Minibinder designs against the plasmid stabilization protein ParE from Prosthecobacter

Target sequence: MGAQVLILPLALADLEEAAEFYDEQEPGLGIEVYAFLKQCLLSLRQTAGLHRQKRGIYRYVVLGRFPYYSVYYRLEAGIALIAAVIDNRRDPQFNEDLLKSRF

Starting binder: SEENLRRARELFEEVKEIIRKGEGRAEKVWRLFAKANVNVVPILIRLFPEEATPSQRDAFFSILRELSQ

Predicted structure:
Amino acid sequence: MGAQVLILPLALADLEEAAEFYDEQEPGLGIEVYAFLKQCLLSLRQTAGLHRQKRGIYRYVVLGRFPYYSVYYRLEAGIALIAAVIDNRRDPQFNEDLLKSRF
Amino acid sequence: SEENLRRARELFEEVKEIIRKGEGRAEKVWRLFAKANVNVVPILIRLFPEEATPSQRDAFFSILRELSQ
Repeated sequence: MGAQVLILPLALADLEEAAEFYDEQEPGLGIEVYAFLKQCLLSLRQTAGLHRQKRGIYRYVVLGRFPYYSVYYRLEAGIALIAAVIDNRRDPQFNEDLLKSRF
Repeated sequence: SEENLRRARELFEEVKEIIRKGEGRAEKVWRLFAKANVNVVPILIRLFPEEATPSQRDAFFSILRELSQ
């Protein structure tokens, strides 16, 4: 039995920010990273609930072509609520503060 | 927390009004979620089965399905 995946507005903004970052490096690369991360989020249809969690907040560490992100989500009534897509390369304190603002 | 529950109950009433009025339901609910922290949304999801009419509950989960990927 799979989960539904609901990308919350701030997590969608995180995807857009990742795309902007890569487009600044190479035009067109942002489209590729966006599609890649979107597919990672959709994989939660099958894998939601199988990741490490603390107090109901799950962390899915992304692997593959752009292996630099963690997806943070809650699971409620079979719905994976995607709250953040975090760039693990950023300063740990910045990422901690960002997560505190979202949870 | 008590603040999250208060926020969730406010959203619960707003979503019921969106459902009653009809047009553009999913987009309107989506915009409401932009203003809420993540902890509020699960509470809201629990409130509908517990406190809404069956019709309101079914409409809400239909909206969530429309918003889901």

All structures and binding effects here are predicted rather than measured, and may be mistaken.

1. With W30R, V41M and S68V, the binder is predicted to bind far less tightly than the starting design, which remains the reference (the best so far). Binder Trp30 lies against target Pro9 and Leu12, whereas Arg30 finds no stable partner. Met41 only grazes target Leu81, which Val41 packs against. Val68 sits closer against target Gln4 and Val5, but binder Val38 loses its backbone hydrogen bond to target Arg102.

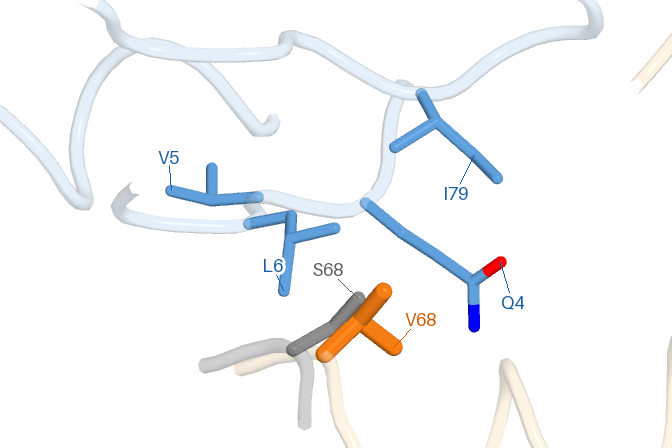
S68V beside target Gln4, Val5, Leu6 and Ile79, with the old side chain gray, the new one orange and target residues blue. The close-ups each come from a single predicted structure, whose polar contacts are dashed; the text goes by what most predictions agree on, which may be fewer bonds.

2. After F33P, predicted affinity is much lower. Phe33, in the binder's second helix, covers target Leu8, while proline just brushes target Pro9. The binder shifts, losing contacts at Trp30 and Ala34 and the Val38 backbone bond. Proline probably both removes a hydrophobic contact and disturbs the helix.

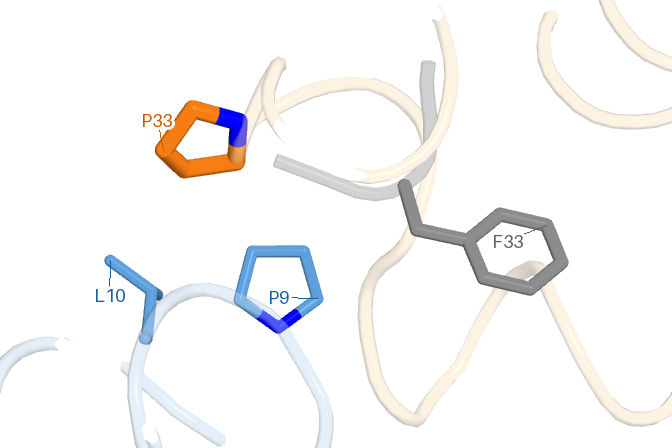
F33P near target Pro9 and Leu10, with the old binder laid onto the new pose.

3. For the F33Y, A34V and V41M variant, computed binding strength shrinks. Tyr33 keeps target Leu8 and adds Leu6, and Val34 still meets target Pro9. However, Met41 again makes only glancing contact with target Leu81, and the Val38 backbone bond disappears. No swap can be singled out.

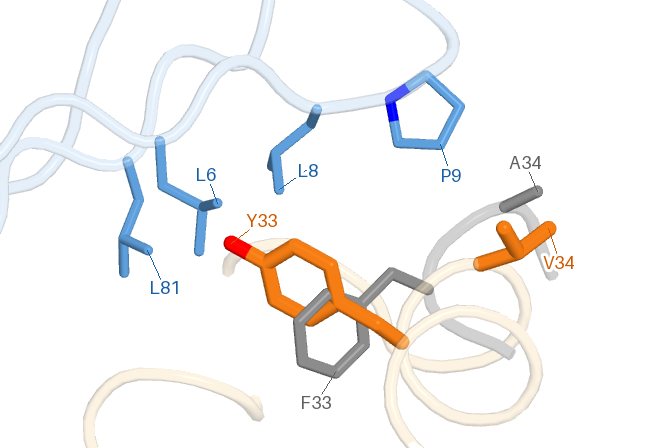
F33Y and A34V with target Leu6, Leu8, Pro9 and Leu81.

4. With N37E, L67A and S68A, the binder is expected to bind much more weakly. In the reference, binder Leu67 rests on target Leu6, Asn37 grazes target Arg102, and Ser68 skims the target's first strand. The variant has no reliable placement, so its contacts cannot explain the loss.

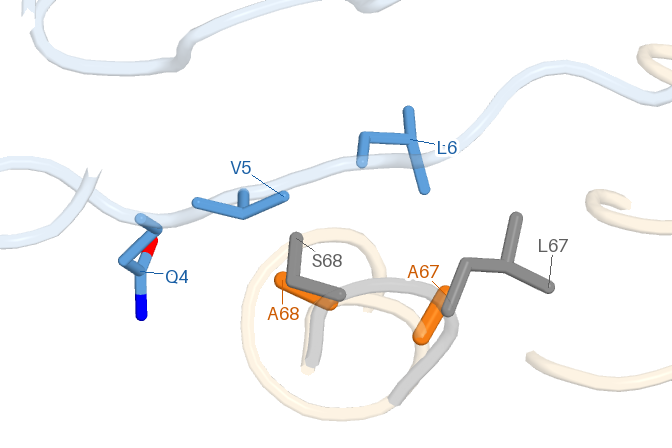
S68A and L67A beside target Gln4, Val5 and Leu6.

5. After W30A, P42A and L67N, predicted affinity is about the same, and the reference stands. Ala30 and Asn67 largely give up target Pro9, Leu12 and Leu6, while Ala42 keeps target Glu76 but not Leu81. Other binder residues may compensate: Phe33 moves from target Leu8 to Leu6, Val38 reaches Leu81, and Phe61 reaches Ile79. Losing Trp30's packing therefore seems insufficient to explain design 1.

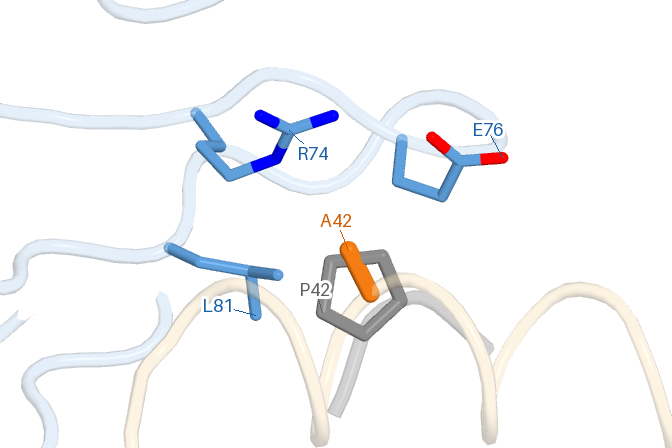
P42A with target Arg74, Glu76 and Leu81.

6. For the F33K, A34V and P42D variant, modelled binding strength falls sharply. No dependable complex emerges. Lysine is a poor chemical match for target Leu8, and aspartate would put a negative charge where binder Pro42 meets target Glu76, but neither suspect is tested alone.

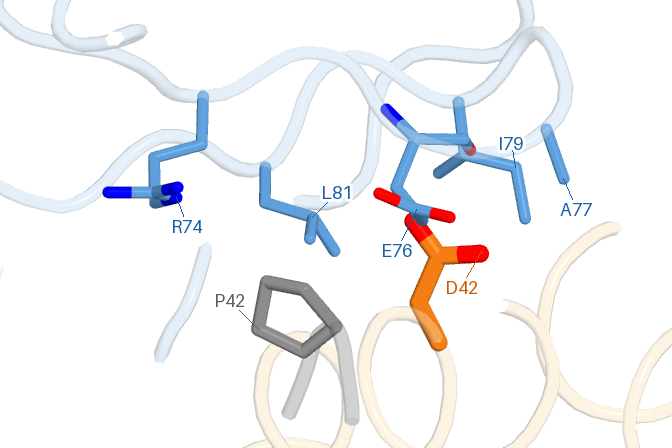
P42D near target Arg74, Glu76 and Leu81, with the variant laid onto the earlier design's pose.

7. With P49R, the binder is predicted to bind more tightly, and this design becomes the reference. Pro49, at the end of the binder's third helix, has no lasting target contact, and arginine only brushes target Glu76 and Ala77. Its charge may suit that acidic spot, although no salt bridge forms. The fourth helix and tail also rearrange: Phe61 meets target Ile79, and Leu64 and Ser68 hydrogen-bond to target Gln4 and Val5, respectively. Earlier packing by Leu64 and Leu67 and a Gln69 backbone bond are lost.

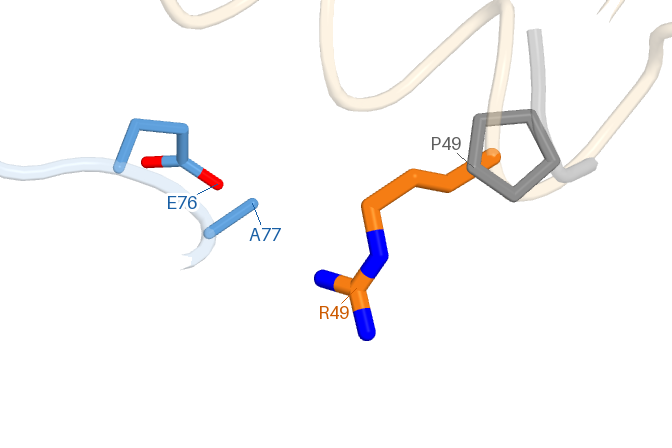
P49R beside target Glu76 and Ala77.

8. After F33W, computed affinity is far lower. Binder Phe33 rests on target Pro9 in this reference, and tryptophan spreads onto Leu6 and Leu8 as well. Although the binder's Gln69 also gains contacts, the backbone bonds from Val38 to target Arg102 and Leu64 to target Gln4 vanish. The larger ring may keep the rest of the binder from seating well.

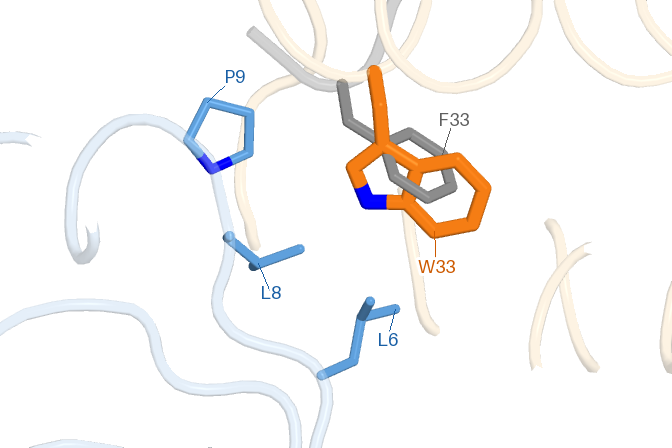
F33W with target Leu6, Leu8 and Pro9.

9. For the R46N variant, predicted binding strength drops steeply. Arg46, in the binder's third helix, lies along target Glu76 and forms a salt bridge with it. The shorter, neutral asparagine offers only a hydrogen bond, and the bonds to target Gln4 and Val5 also go. This single swap suggests that reach and positive charge matter here.

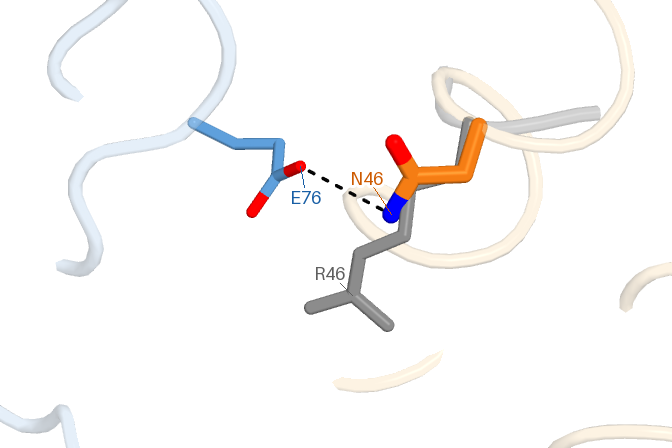
R46N beside target Glu76.

10. With F33L, A34S and L64D, the binder is expected to bind far less tightly. The swaps change two binder residues resting on target Pro9 and place a charge near the hydrophobic target Leu6 and Ile79. Without a trustworthy model of the complex, the cause stays open.

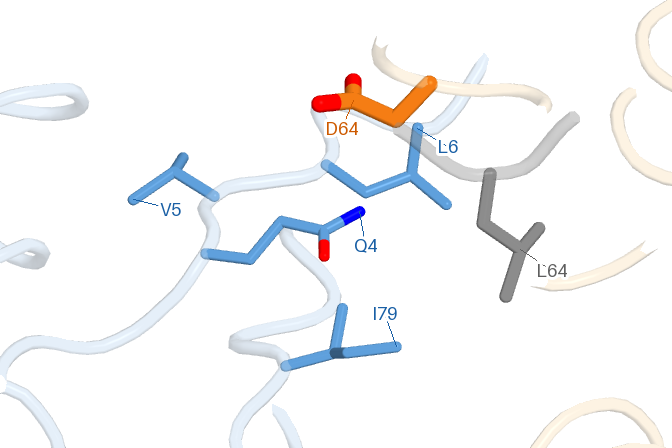
L64D near target Gln4, Val5, Leu6 and Ile79, with the variant laid onto the earlier design's pose.

11. After F33H, A34W and N37R, predicted affinity is much lower. His33 scarcely reaches target Pro9, and Trp34 loses the contact that alanine makes there. Arg37 gains packing against target Phe103, but the binder's third helix loses contacts with target Leu81 and the Arg46 salt bridge, which may outweigh that gain.

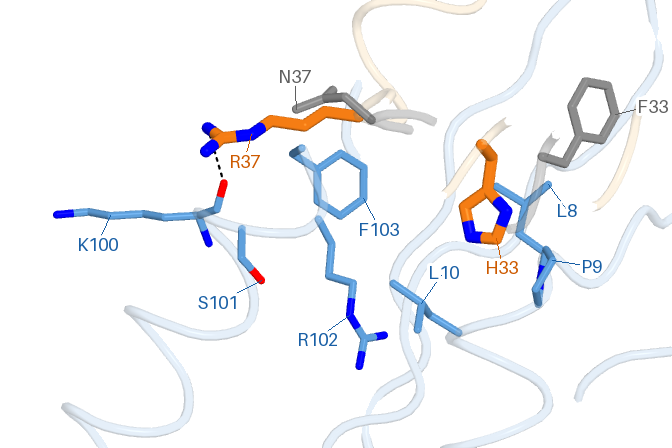
N37R and F33H with target Leu8, Pro9, Arg102 and Phe103.

12. For the W30F, R49Y and F61L variant, computed binding strength declines. Phe30 keeps target Leu8 and Pro9 but drops Ile7 and Leu12. Tyr49 lies against target Ala77 but has no charge to offer Glu76, and Leu61 leaves target Ile79. Contacts with target Gln4 also fade, so several losses could contribute.

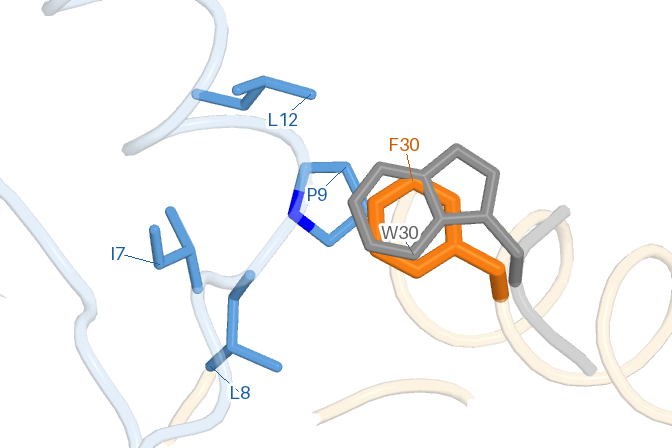
W30F with target Ile7, Leu8, Pro9 and Leu12.

13. With V41E, R46F and L67A, the binder is predicted to bind much less tightly. It finds no convincing position on the target. Glu41 would face the hydrophobic target Leu81, and Phe46 cannot form the salt bridge to target Glu76, a loss that is also seen in design 9.

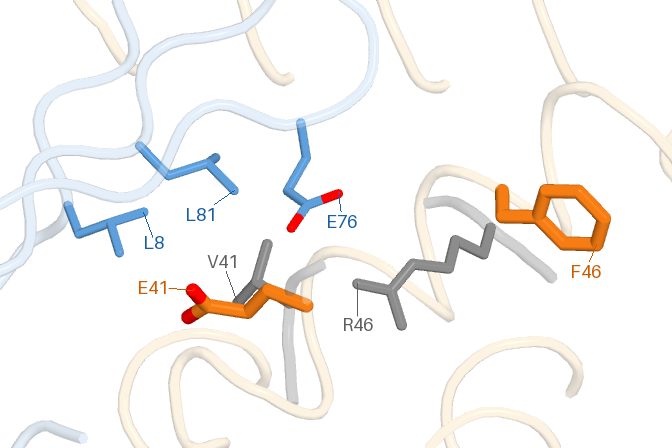
V41E and R46F with target Leu8, Glu76 and Leu81.

14. After L64A, expected affinity is lower. Binder Leu64 bonds to target Gln4 through its backbone, whereas Ala64 only skims Gln4, Leu6 and Ile79. Binder Ser68 also loses its hold on the target's first strand. New contacts, including a salt bridge from binder Arg49 to target Glu76, do not compensate. Leucine's bulk may help position the fourth helix.

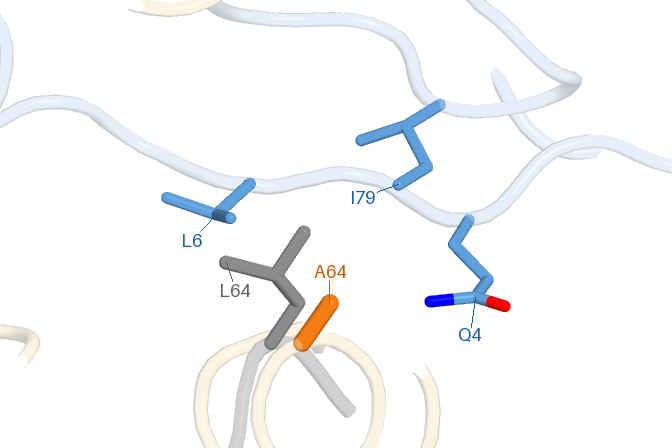
L64A with target Gln4, Leu6 and Ile79.

15. For the G24N, P42V and I43E variant, predicted binding strength grows, making it the new reference. Binder positions 24 and 43 have no stable target contact before or after. Val42 keeps target Arg74 and Glu76 but gives up Leu81, while binder Asn37 and Val38 gain packing on target Arg102 and Arg74, respectively. The gain comes despite binder Arg46 nearing the like-charged Arg74 and Ser68 losing its bond to target Val5. Replacing a helical proline may help, but no swap is isolated.

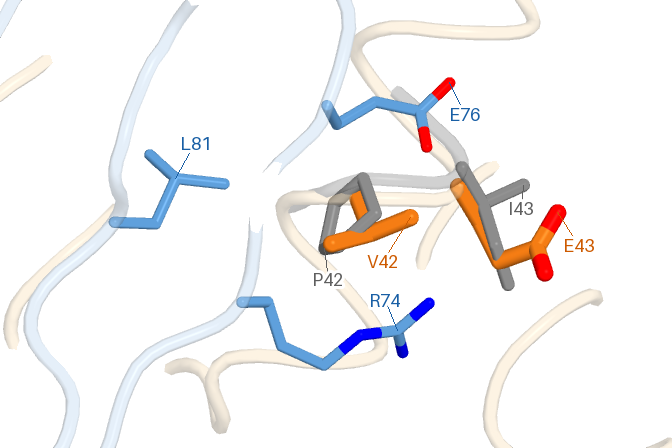
P42V and I43E with target Arg74, Glu76 and Leu81.

16. With V41I, the binder is predicted to bind about as tightly, and the swap is not kept. Isoleucine retains target Leu81 and adds Leu8, while binder Phe33 loses Leu8. One hydrophobic contact seems simply to replace another.

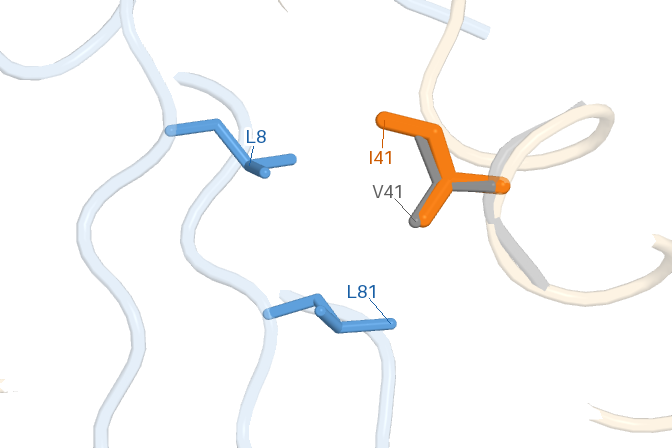
V41I with target Leu8 and Leu81.

The best design overall is design 15, which carries G24N, P42V, I43E and P49R and is predicted to bind far more tightly than the start.

Final binder: SEENLRRARELFEEVKEIIRKGENRAEKVWRLFAKANVNVVVELIRLFREEATPSQRDAFFSILRELSQ

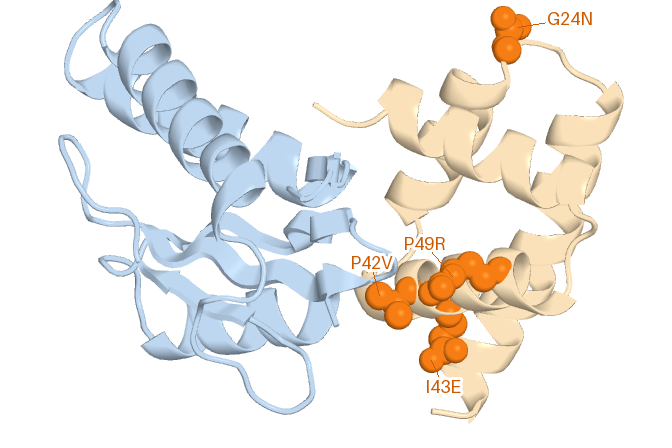
The final complex, with the target pale blue, the binder pale orange and side chains that differ from the start as orange spheres.

The predictions favor a binder that lays hydrophobic side chains across the target's strands and secures the edges with polar bonds. Binder Val38 is central, touching target Leu8, Arg74, Leu81, Ala83 and Phe103 and bonding to the Arg102 backbone. Beside it, binder Asn39 hydrogen-bonds to target Arg74, and Ile45 covers Leu81. None of these three is varied, so their support is structural only.

Among the tested binder positions, the predictions favor phenylalanine at 33 against target Leu8 and Pro9, valine or isoleucine at 41 against Leu81, and arginine at 46 against Glu76. They also prefer arginine over proline at 49 and leucine over alanine at 64, near where the binder's Ser68 and Gln69 hold the target's first strand. Valine at 42 is supported only together with Asn24 and Glu43, while Trp30 and Leu67 appear replaceable in at least one combination.

The clearest swaps to avoid are proline or tryptophan at 33 and asparagine at 46. Acidic residues at 41, 42 and 64 look unfavorable too, though each is tried only alongside other swaps. Extra local contact is not enough if it costs the backbone bond to target Arg102 or the salt bridge to Glu76.